Designing a nanobody against a phage RyR domain protein

The target is the RyR domain containing protein of Olleya phage Harreka_1: MEKLEQIAKTCHAVHRAYCLQAGIKTQPEWDEVKTEHKLTVFSTIEKILSGEIKTQAQSHKNFVSFKKSNGWEYGVNYSVDLKTNPRLVENFEHLHLEDRIKESVFLECVKSFIN

The starting binder is this nanobody, numbered sequentially rather than by an antibody scheme: QVQLQESGGGLVQAGGSLRLSCAASGSIASKFPMGWYRQAPGKEREQVAGITKSGRTLYADSVKGRFTISRDNDTVYLQMNSLKPEDTAVYYCAAWVSLFGAFPDAIFYWGQGTQVTVSS

Predicted complex (target, then binder):
Amino acid sequence: MEKLEQIAKTCHAVHRAYCLQAGIKTQPEWDEVKTEHKLTVFSTIEKILSGEIKTQAQSHKNFVSFKKSNGWEYGVNYSVDLKTNPRLVENFEHLHLEDRIKESVFLECVKSFIN
Amino acid sequence: QVQLQESGGGLVQAGGSLRLSCAASGSIASKFPMGWYRQAPGKEREQVAGITKSGRTLYADSVKGRFTISRDNDTVYLQMNSLKPEDTAVYYCAAWVSLFGAFPDAIFYWGQGTQVTVSS
């Protein structure tokens, strides 16, 4: 099995297990994940392994900047129609604990494969 | 922002080949996965193939072995061989942007589409 796909399967499974226990909506098991989502996972892992993404704070800042540049704003509820997302807080440490854990679990799982 | 322009569609006989091209503008598009979707009349738009910046590819089962996606910087190609009438559709280039992998909150950018018609 290719190393990148093995990393993806492992980190997806760990992240999914946390989300299910925490009651957070998440993706299906890896073999049932849509192609565009698999490619997104691969792309994100490659950025982590290359060092383009190093910390949860850096990743969060990039997420917020990107969403705001596309018209999204903070809102108590997630809504595609209103373009609101409760995760659009300025700093990573201001995220609710569940979201901080969710992001940290995936990032740290991927980083564990760096030599 | 990201703009996508398809070309290469047309009319071809069954068993023939076509090569679609998609030019992406905007430096952000070159950093994210891109791919092809298609929509036949009266059907929902469906995924055909995708490719990452690094060249990793995935295909829908219905086109495996017949279609090849490739990428050269900001241009994505779809080589379509052994075409069947069932491949008749409008083909859309797409790029999707997400900053997290396991449950991406992705934004899709779409091209205008290019018609592919496969006659029997």
């Amino acid at each position: 099995m290719e190393k990148l796909e093995q990393i993806a399967k492992t980190c997806h499974a760990v992240h999914r297990a946390y989300c299910l226990q925490a009651g957070i909506k998440t993706q299906p098991e890896w073999d049932e994940v849509k192609t565009e989502h698999k490619l997104t996972v691969f792309s994100t892992i490659e950025k982590i392994l290359s060092g383009e993404i190093k910390t949860q704070a850096q990743s969060h800042k990039n997420f917020v900047s990107f969403k705001k540049s596309n018209g999204w704003e903070y809102g108590v509820n997630y809504s595609v129609d209103l373009k609101t997302n409760p995760r659009l807080v300025e700093n990573f440490e201001h995220l609710h604990l569940e979201d901080r854990i969710k992001e940290s679990v995936f990032l740290e799982c991927v980083k564990s494969f760096i030599n | 922002q990201v703009q996508l322009q398809e070309s290469g569609g047309g009319l071809v006989q069954a068993g023939g080949s076509l090569r679609l091209s998609c030019a992406a503008s905007g430096s952000i598009a070159s950093k994210f996965p891109m791919g092809w979707y298609r929509q036949a009349p009266g059907k929902e738009r469906e995924q055909v193939a995708g490719i990452t910046k690094s060249g990793r590819t995935l295909y829908a089962d219905s086109v495996k072995g017949r279609f090849t996606i490739s990428r050269d910087n900001d241009t994505v190609y779809l080589q379509m061989n052994s075409l069947k009438p069932e491949d008749t559709a409008v083909y859309y280039c797409a790029a999707w942007v997400s900053l997290f992998g396991a449950f991406p909150d992705a934004i899709f950018y779409w091209g205008q589409g290019t018609q592919v018609t496969v006659s029997s």

Nothing here is measured: all structures and effects on binding are a model's predictions.

The binder's F100, in CDR3, rests against the target's S59 and E103. What does the substitution F100H do?

Prediction: The modelled interaction gets weaker, and the starting design remains the running best. The variant cannot be placed reliably, so it is only an inference that the smaller, more polar ring covers this patch less well.

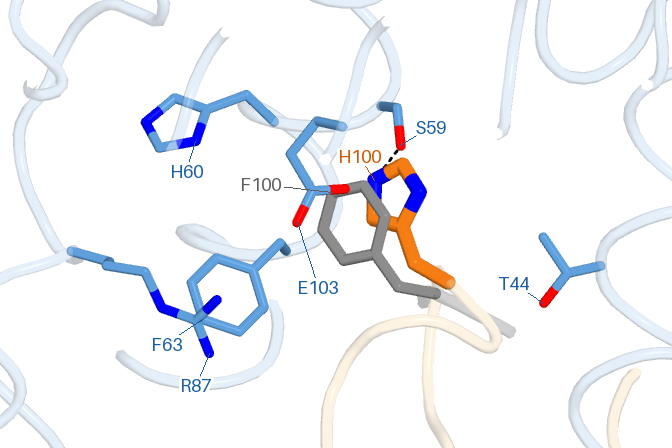
F100H, with the old side chain in gray, the new in orange, and target residues including S59, F63 and E103 in blue. In every panel, a dashed line is a polar contact in that particular model; the text goes by what most predictions agree on, which may be fewer bonds.

Further along CDR3, Y109 hydrogen-bonds to the target's N70. How does Y109R fare?

Prediction: It is predicted to bind far worse, with no trustworthy pose. Arginine can donate hydrogen bonds too, but a flexible, charged chain may be a poor stand-in for a hydroxyl held on a rigid ring.

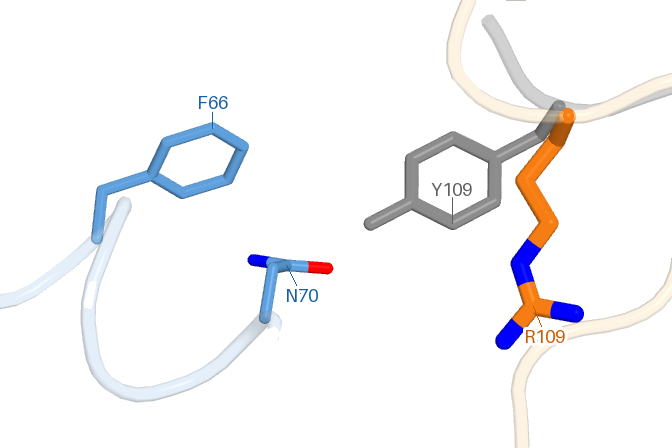
Y109R, laid onto the earlier design's pose, beside target F66 and N70.

D105 in CDR3 forms a salt bridge and a backbone hydrogen bond with target K67, hydrogen-bonds to target Y78 and N85, and leans on Y78. What follows from D105G?

Prediction: The substitution is predicted to weaken binding. The new contacts are uncertain, but glycine has no carboxylate to pair with lysine and may also loosen the loop.

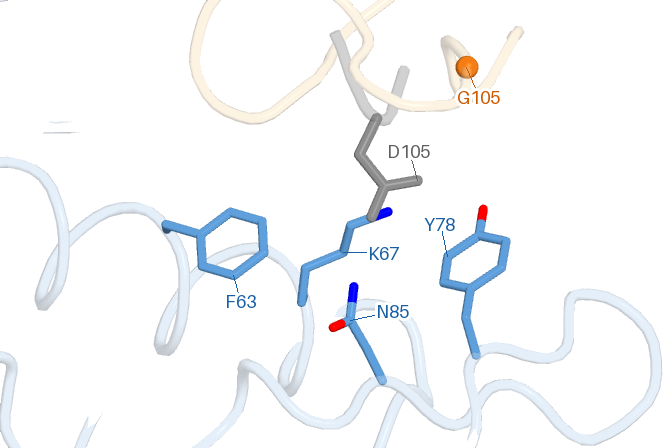
D105G, laid onto the earlier design's pose, with target K67, Y78 and N85.

F103 in CDR3 lies against the target's Q27. What happens when F103L trades the ring for a branched chain?

Prediction: Modelled binding is about the same, so phenylalanine stays. Leucine touches target K102 instead, while binder D105 gains a salt bridge to target R87 and loses its hydrogen bond to N85. These shifts may offset each other.

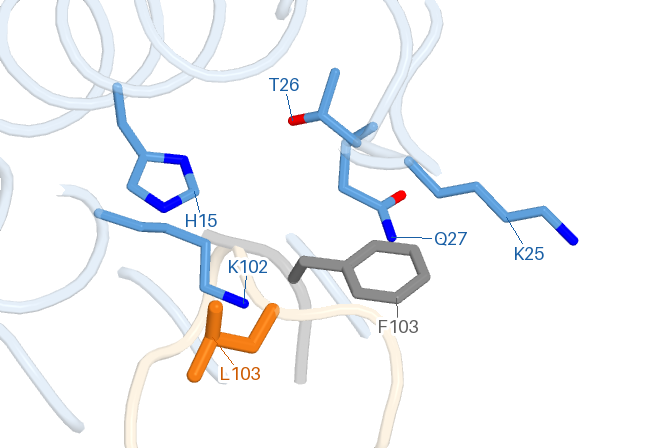
F103L among target residues including Q27 and K102.

In CDR2, R56 forms a salt bridge with the target's E2 and touches its L4 and F42. What does R56T bring?

Prediction: The modelled interaction gets stronger, and R56T enters the running best. Threonine gives up the salt bridge but keeps target L4 and F42, adds M1 and hydrogen-bonds to E46. Binder T52 now touches target S43 and also bonds to E46, and binder L58 reaches target F42, though binder I107 leaves target N70. A short hydroxyl side chain probably lets CDR2 settle closer to this helix.

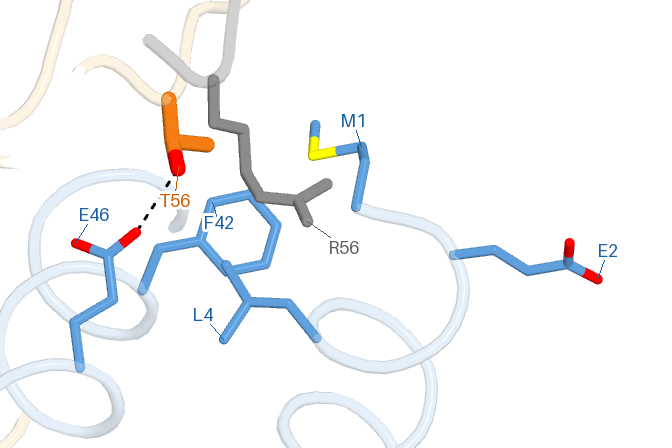
R56T with target M1, E2, L4, F42 and E46.

Back in CDR3 is F103, which begins beside the target's Q27. What if F103Y adds a hydroxyl to its ring?

Prediction: Computed binding hardly moves, and the substitution is not kept. Tyrosine touches target H15 and Q27. Binder L99 gains contact with target F66 as binder Y109 loses it, and binder I107 parts from target K67, suggesting a reshuffle without net benefit.

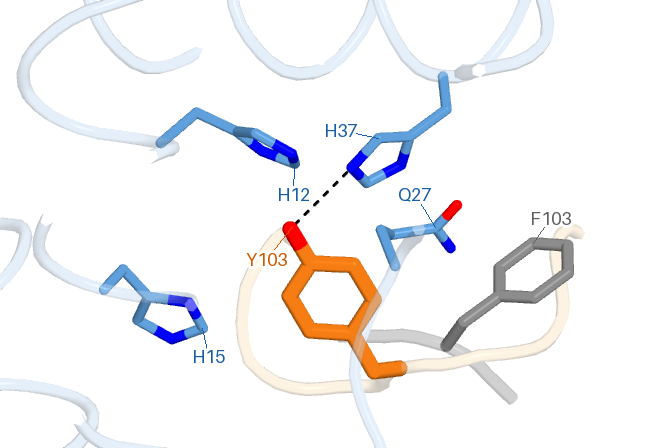
F103Y near target H12, H15, Q27 and H37.

The small S98 of CDR3 sits against the target's T40. How does the design respond to S98R?

Prediction: It is predicted to bind worse. Arginine still touches target T40, so the contacts do not explain the loss, though its bulk and charge may be hard to accommodate.

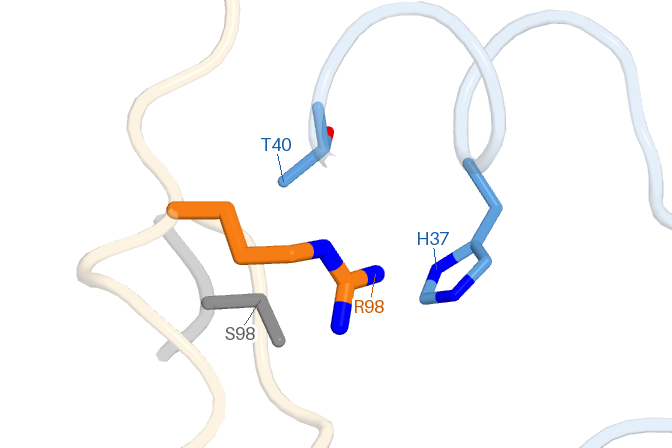
S98R beside target H37 and T40.

L58 in CDR2 lies across the target's T35, K38, L39 and F42. What is the effect of L58T?

Prediction: The modelled interaction gets much weaker, and no dependable pose emerges. Threonine is probably too short and polar to cover the greasy surface of target L39 and F42.

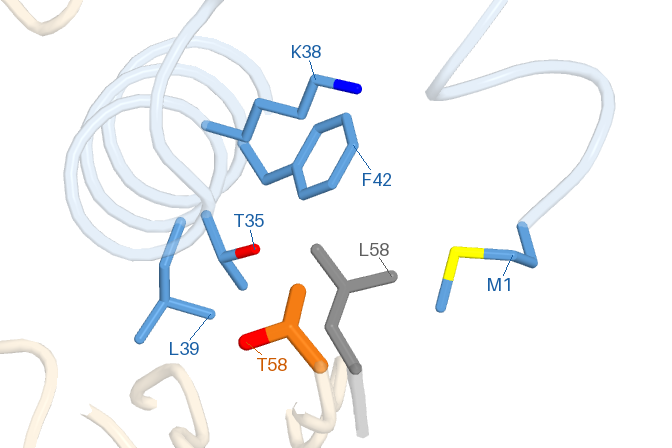
L58T with target T35, K38, L39 and F42.

G101 in CDR3 only grazes the target's Q27. What comes of giving it a side chain with G101N?

Prediction: Expected binding is essentially unchanged, so glycine remains. Asparagine hydrogen-bonds to target S59 and E103, touches F63 and E103, and bonds through its backbone to target R87. Binder F100 gains target H15, and binder D105 a salt bridge to K67, but binder I28 and K31 lose their links to target F66 and K47. New polar bonds may only repay the cost of shedding water.

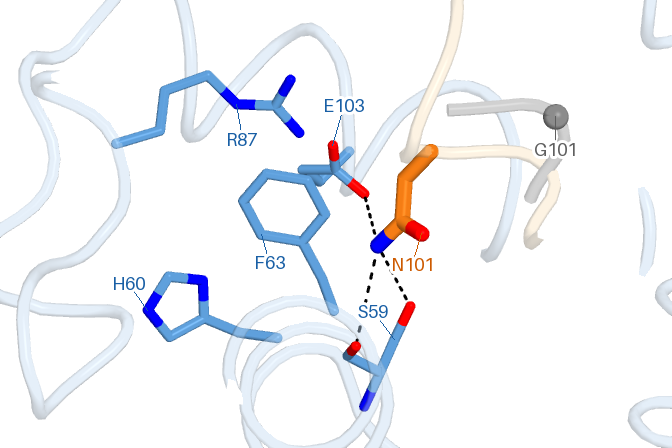
G101N, with the old binder laid onto the new pose, near target S59, F63, R87 and E103.

The binder's T56 touches target M1, L4 and F42 and hydrogen-bonds to E46. Where does T56Y lead?

Prediction: It is predicted to weaken binding, and threonine stays. Tyrosine keeps target M1 and F42 but bonds to E5 rather than E46. Binder T52 loses target S43 and E46, and binder K31 its bond to K47, although binder D105 gains a salt bridge to K67. Like arginine, tyrosine may be too long to let CDR2 sit close.

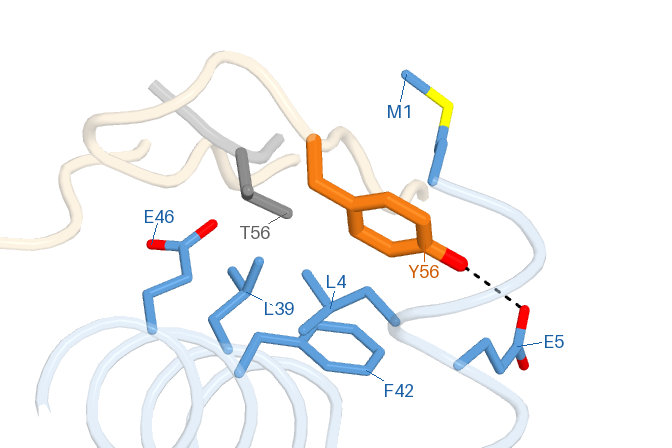
T56Y among target M1, L4, E5, F42 and E46.

V97 in CDR3 meets the ring of the target's F66. What does the extra carbon of V97I do?

Prediction: The modelled interaction holds level, and valine is retained. Isoleucine meets the same ring and seems to do the same job, although binder K31, S98 and Y109 lose contacts with target K47, T40 and F66, respectively.

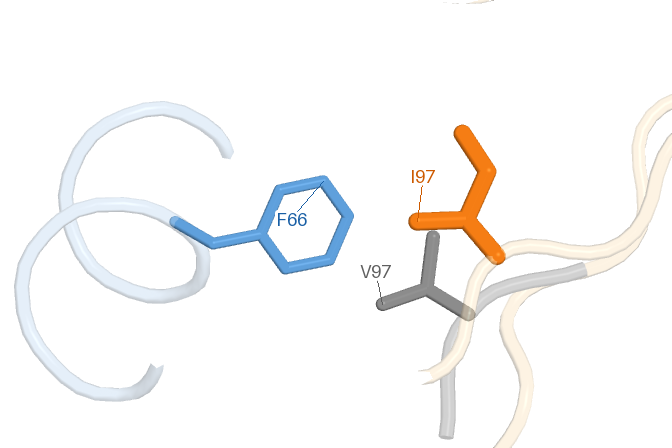
V97I beside target F66.

In CDR1, P33 nestles against the target's L39 and S43. How does P33H turn out?

Prediction: This variant is predicted to bind far worse. Its placement is too uncertain to read contacts from, but a broad, polar ring may fit badly against target L39.

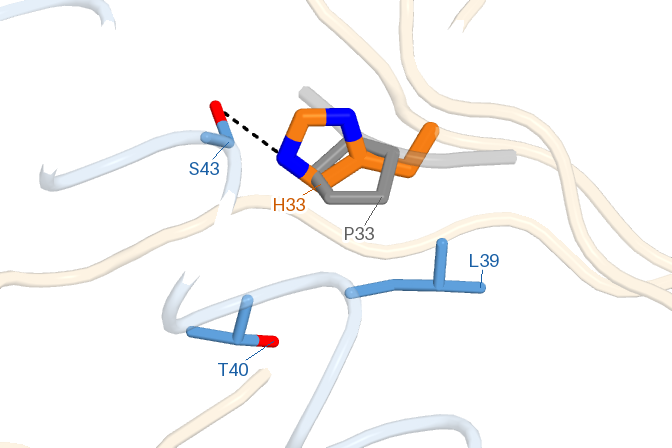
P33H with target L39, T40 and S43.

T52 in CDR2 touches the target's L39 and S43 and hydrogen-bonds to its E46. What should be expected of T52K?

Prediction: Modelled binding gets much weaker, with no reliable pose. Lysine could in principle pair with the glutamate, but it probably lacks room where the short threonine lies against the helix.

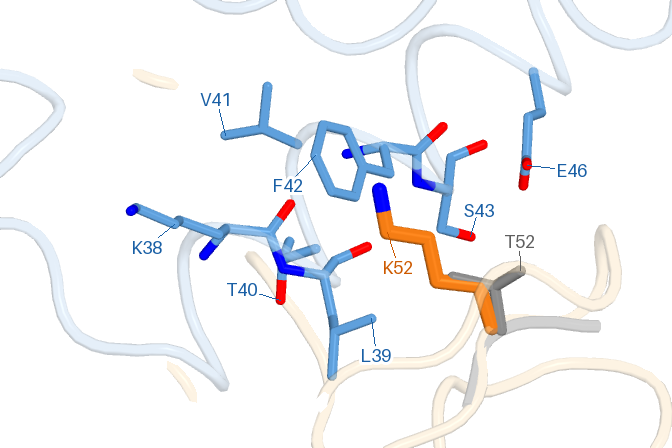
T52K, laid onto the earlier design's pose, with target residues including L39, S43 and E46.

The binder's P33 still rests on target L39 and S43. How does P33I turn out?

Prediction: This variant is predicted to bind far better, and P33I joins R56T in the running best. Isoleucine touches target L39, T40 and S43. Binder S98 gains hydrogen bonds to the target's T40 backbone and T44, and binder L99 reaches target F66. Binder K31, W96 and Y109 lose links to target K47, the E36 backbone and F66, respectively. A branched, nonpolar side chain seems to fill this spot better than proline or histidine, and may help seat CDR3.

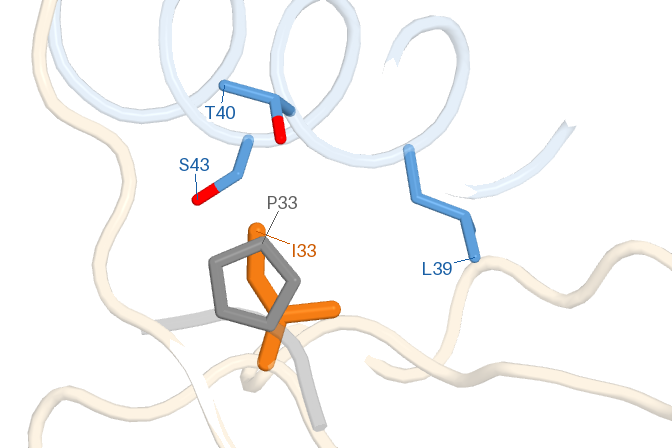
P33I with target L39, T40 and S43.

The backbone of binder G101 now hydrogen-bonds to the target's R87. What happens when G101P stiffens the loop?

Prediction: Predicted binding stays much as it is, and proline is not adopted. It touches target E103 in place of the R87 bond, while the binder's framework Y37 loses its hydrogen bond to target E36. Glycine's flexibility appears dispensable here.

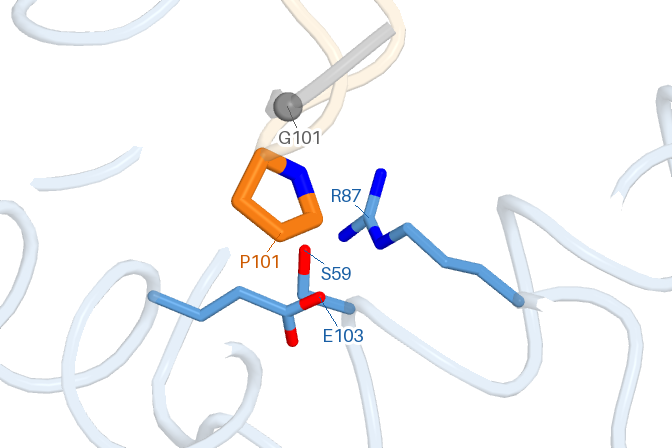
G101P near target S59, R87 and E103.

P104 in CDR3 has no lasting contact with the target. What does P104F change?

Prediction: The modelled interaction is about as strong as before, so proline stays. Phenylalanine reaches target K25, T26 and Q27, but this largely polar stretch may offer an aromatic ring little reward.

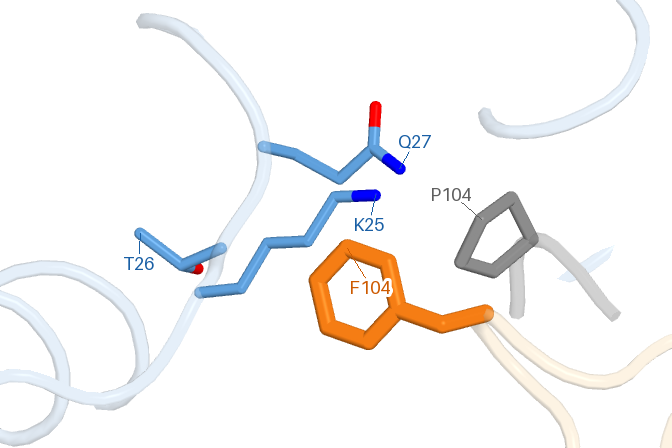
P104F beside target K25, T26 and Q27.

In the running best, binder V97 continues to touch target F66. How does V97L compare?

Prediction: There is no clear change in computed binding, and valine is kept. Leucine also touches F66, while binder D105 gains a salt bridge to target R87 and binder Y37 loses its bond to target E36. Any of these aliphatic side chains apparently serves.

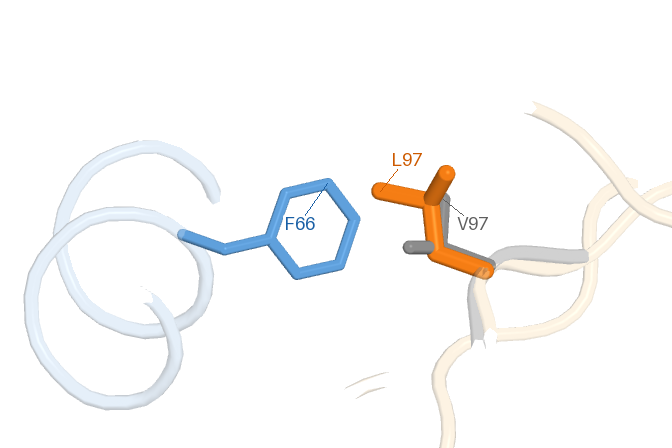
V97L beside target F66.

Binder S98 now hydrogen-bonds to the backbone of target T40 and T44 and to the T44 side chain. What does S98R do in this setting?

Prediction: It is predicted to weaken binding greatly. Arginine merely touches target T40, and the serine's bonds vanish. Binder W96 swaps its bond to target T40 for one to the E36 backbone, and binder D105 loses its backbone bond to target K67. The penalty probably exceeds that of the earlier S98R trial because serine now has more to lose.

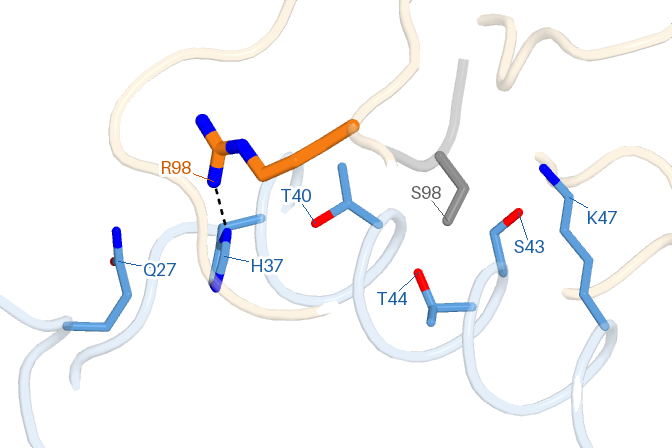
S98R among target residues including T40, S43 and T44.

The overall best design carries R56T and P33I and is predicted to bind far better than the start, with moderate confidence in its modelled interface: QVQLQESGGGLVQAGGSLRLSCAASGSIASKFIMGWYRQAPGKEREQVAGITKSGTTLYADSVKGRFTISRDNDTVYLQMNSLKPEDTAVYYCAAWVSLFGAFPDAIFYWGQGTQVTVSS

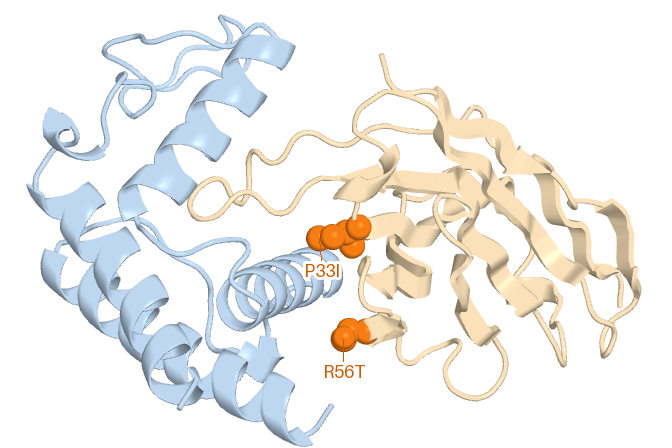
The whole final complex, with the target pale blue, the binder pale orange, and the side chains from P33I and R56T as orange spheres.

What, then, does this target want? The predictions favor a close fit along its helix from T35 to E46. That means branched nonpolar side chains at binder positions 33 and 58, around target L39, and small hydroxyl side chains nearby: threonines at 52 and 56 for target E46, and serine at 98 for target T40 and T44. In CDR3 they also favor keeping phenylalanine at 100 against target E103, aspartate at 105 for target K67 and Y78, and tyrosine at 109 for target N70.

They disfavor long or bulky replacements at binder positions 52, 56 and 98, polar ones at 33, 58 and 100, glycine at 105 and arginine at 109. Positions 97, 101, 103 and 104 tolerate the substitutions tried without a predicted gain, even when contacts are added. Above all, the predictions favor side chains whose size and polarity let the binder lie snugly against the helix.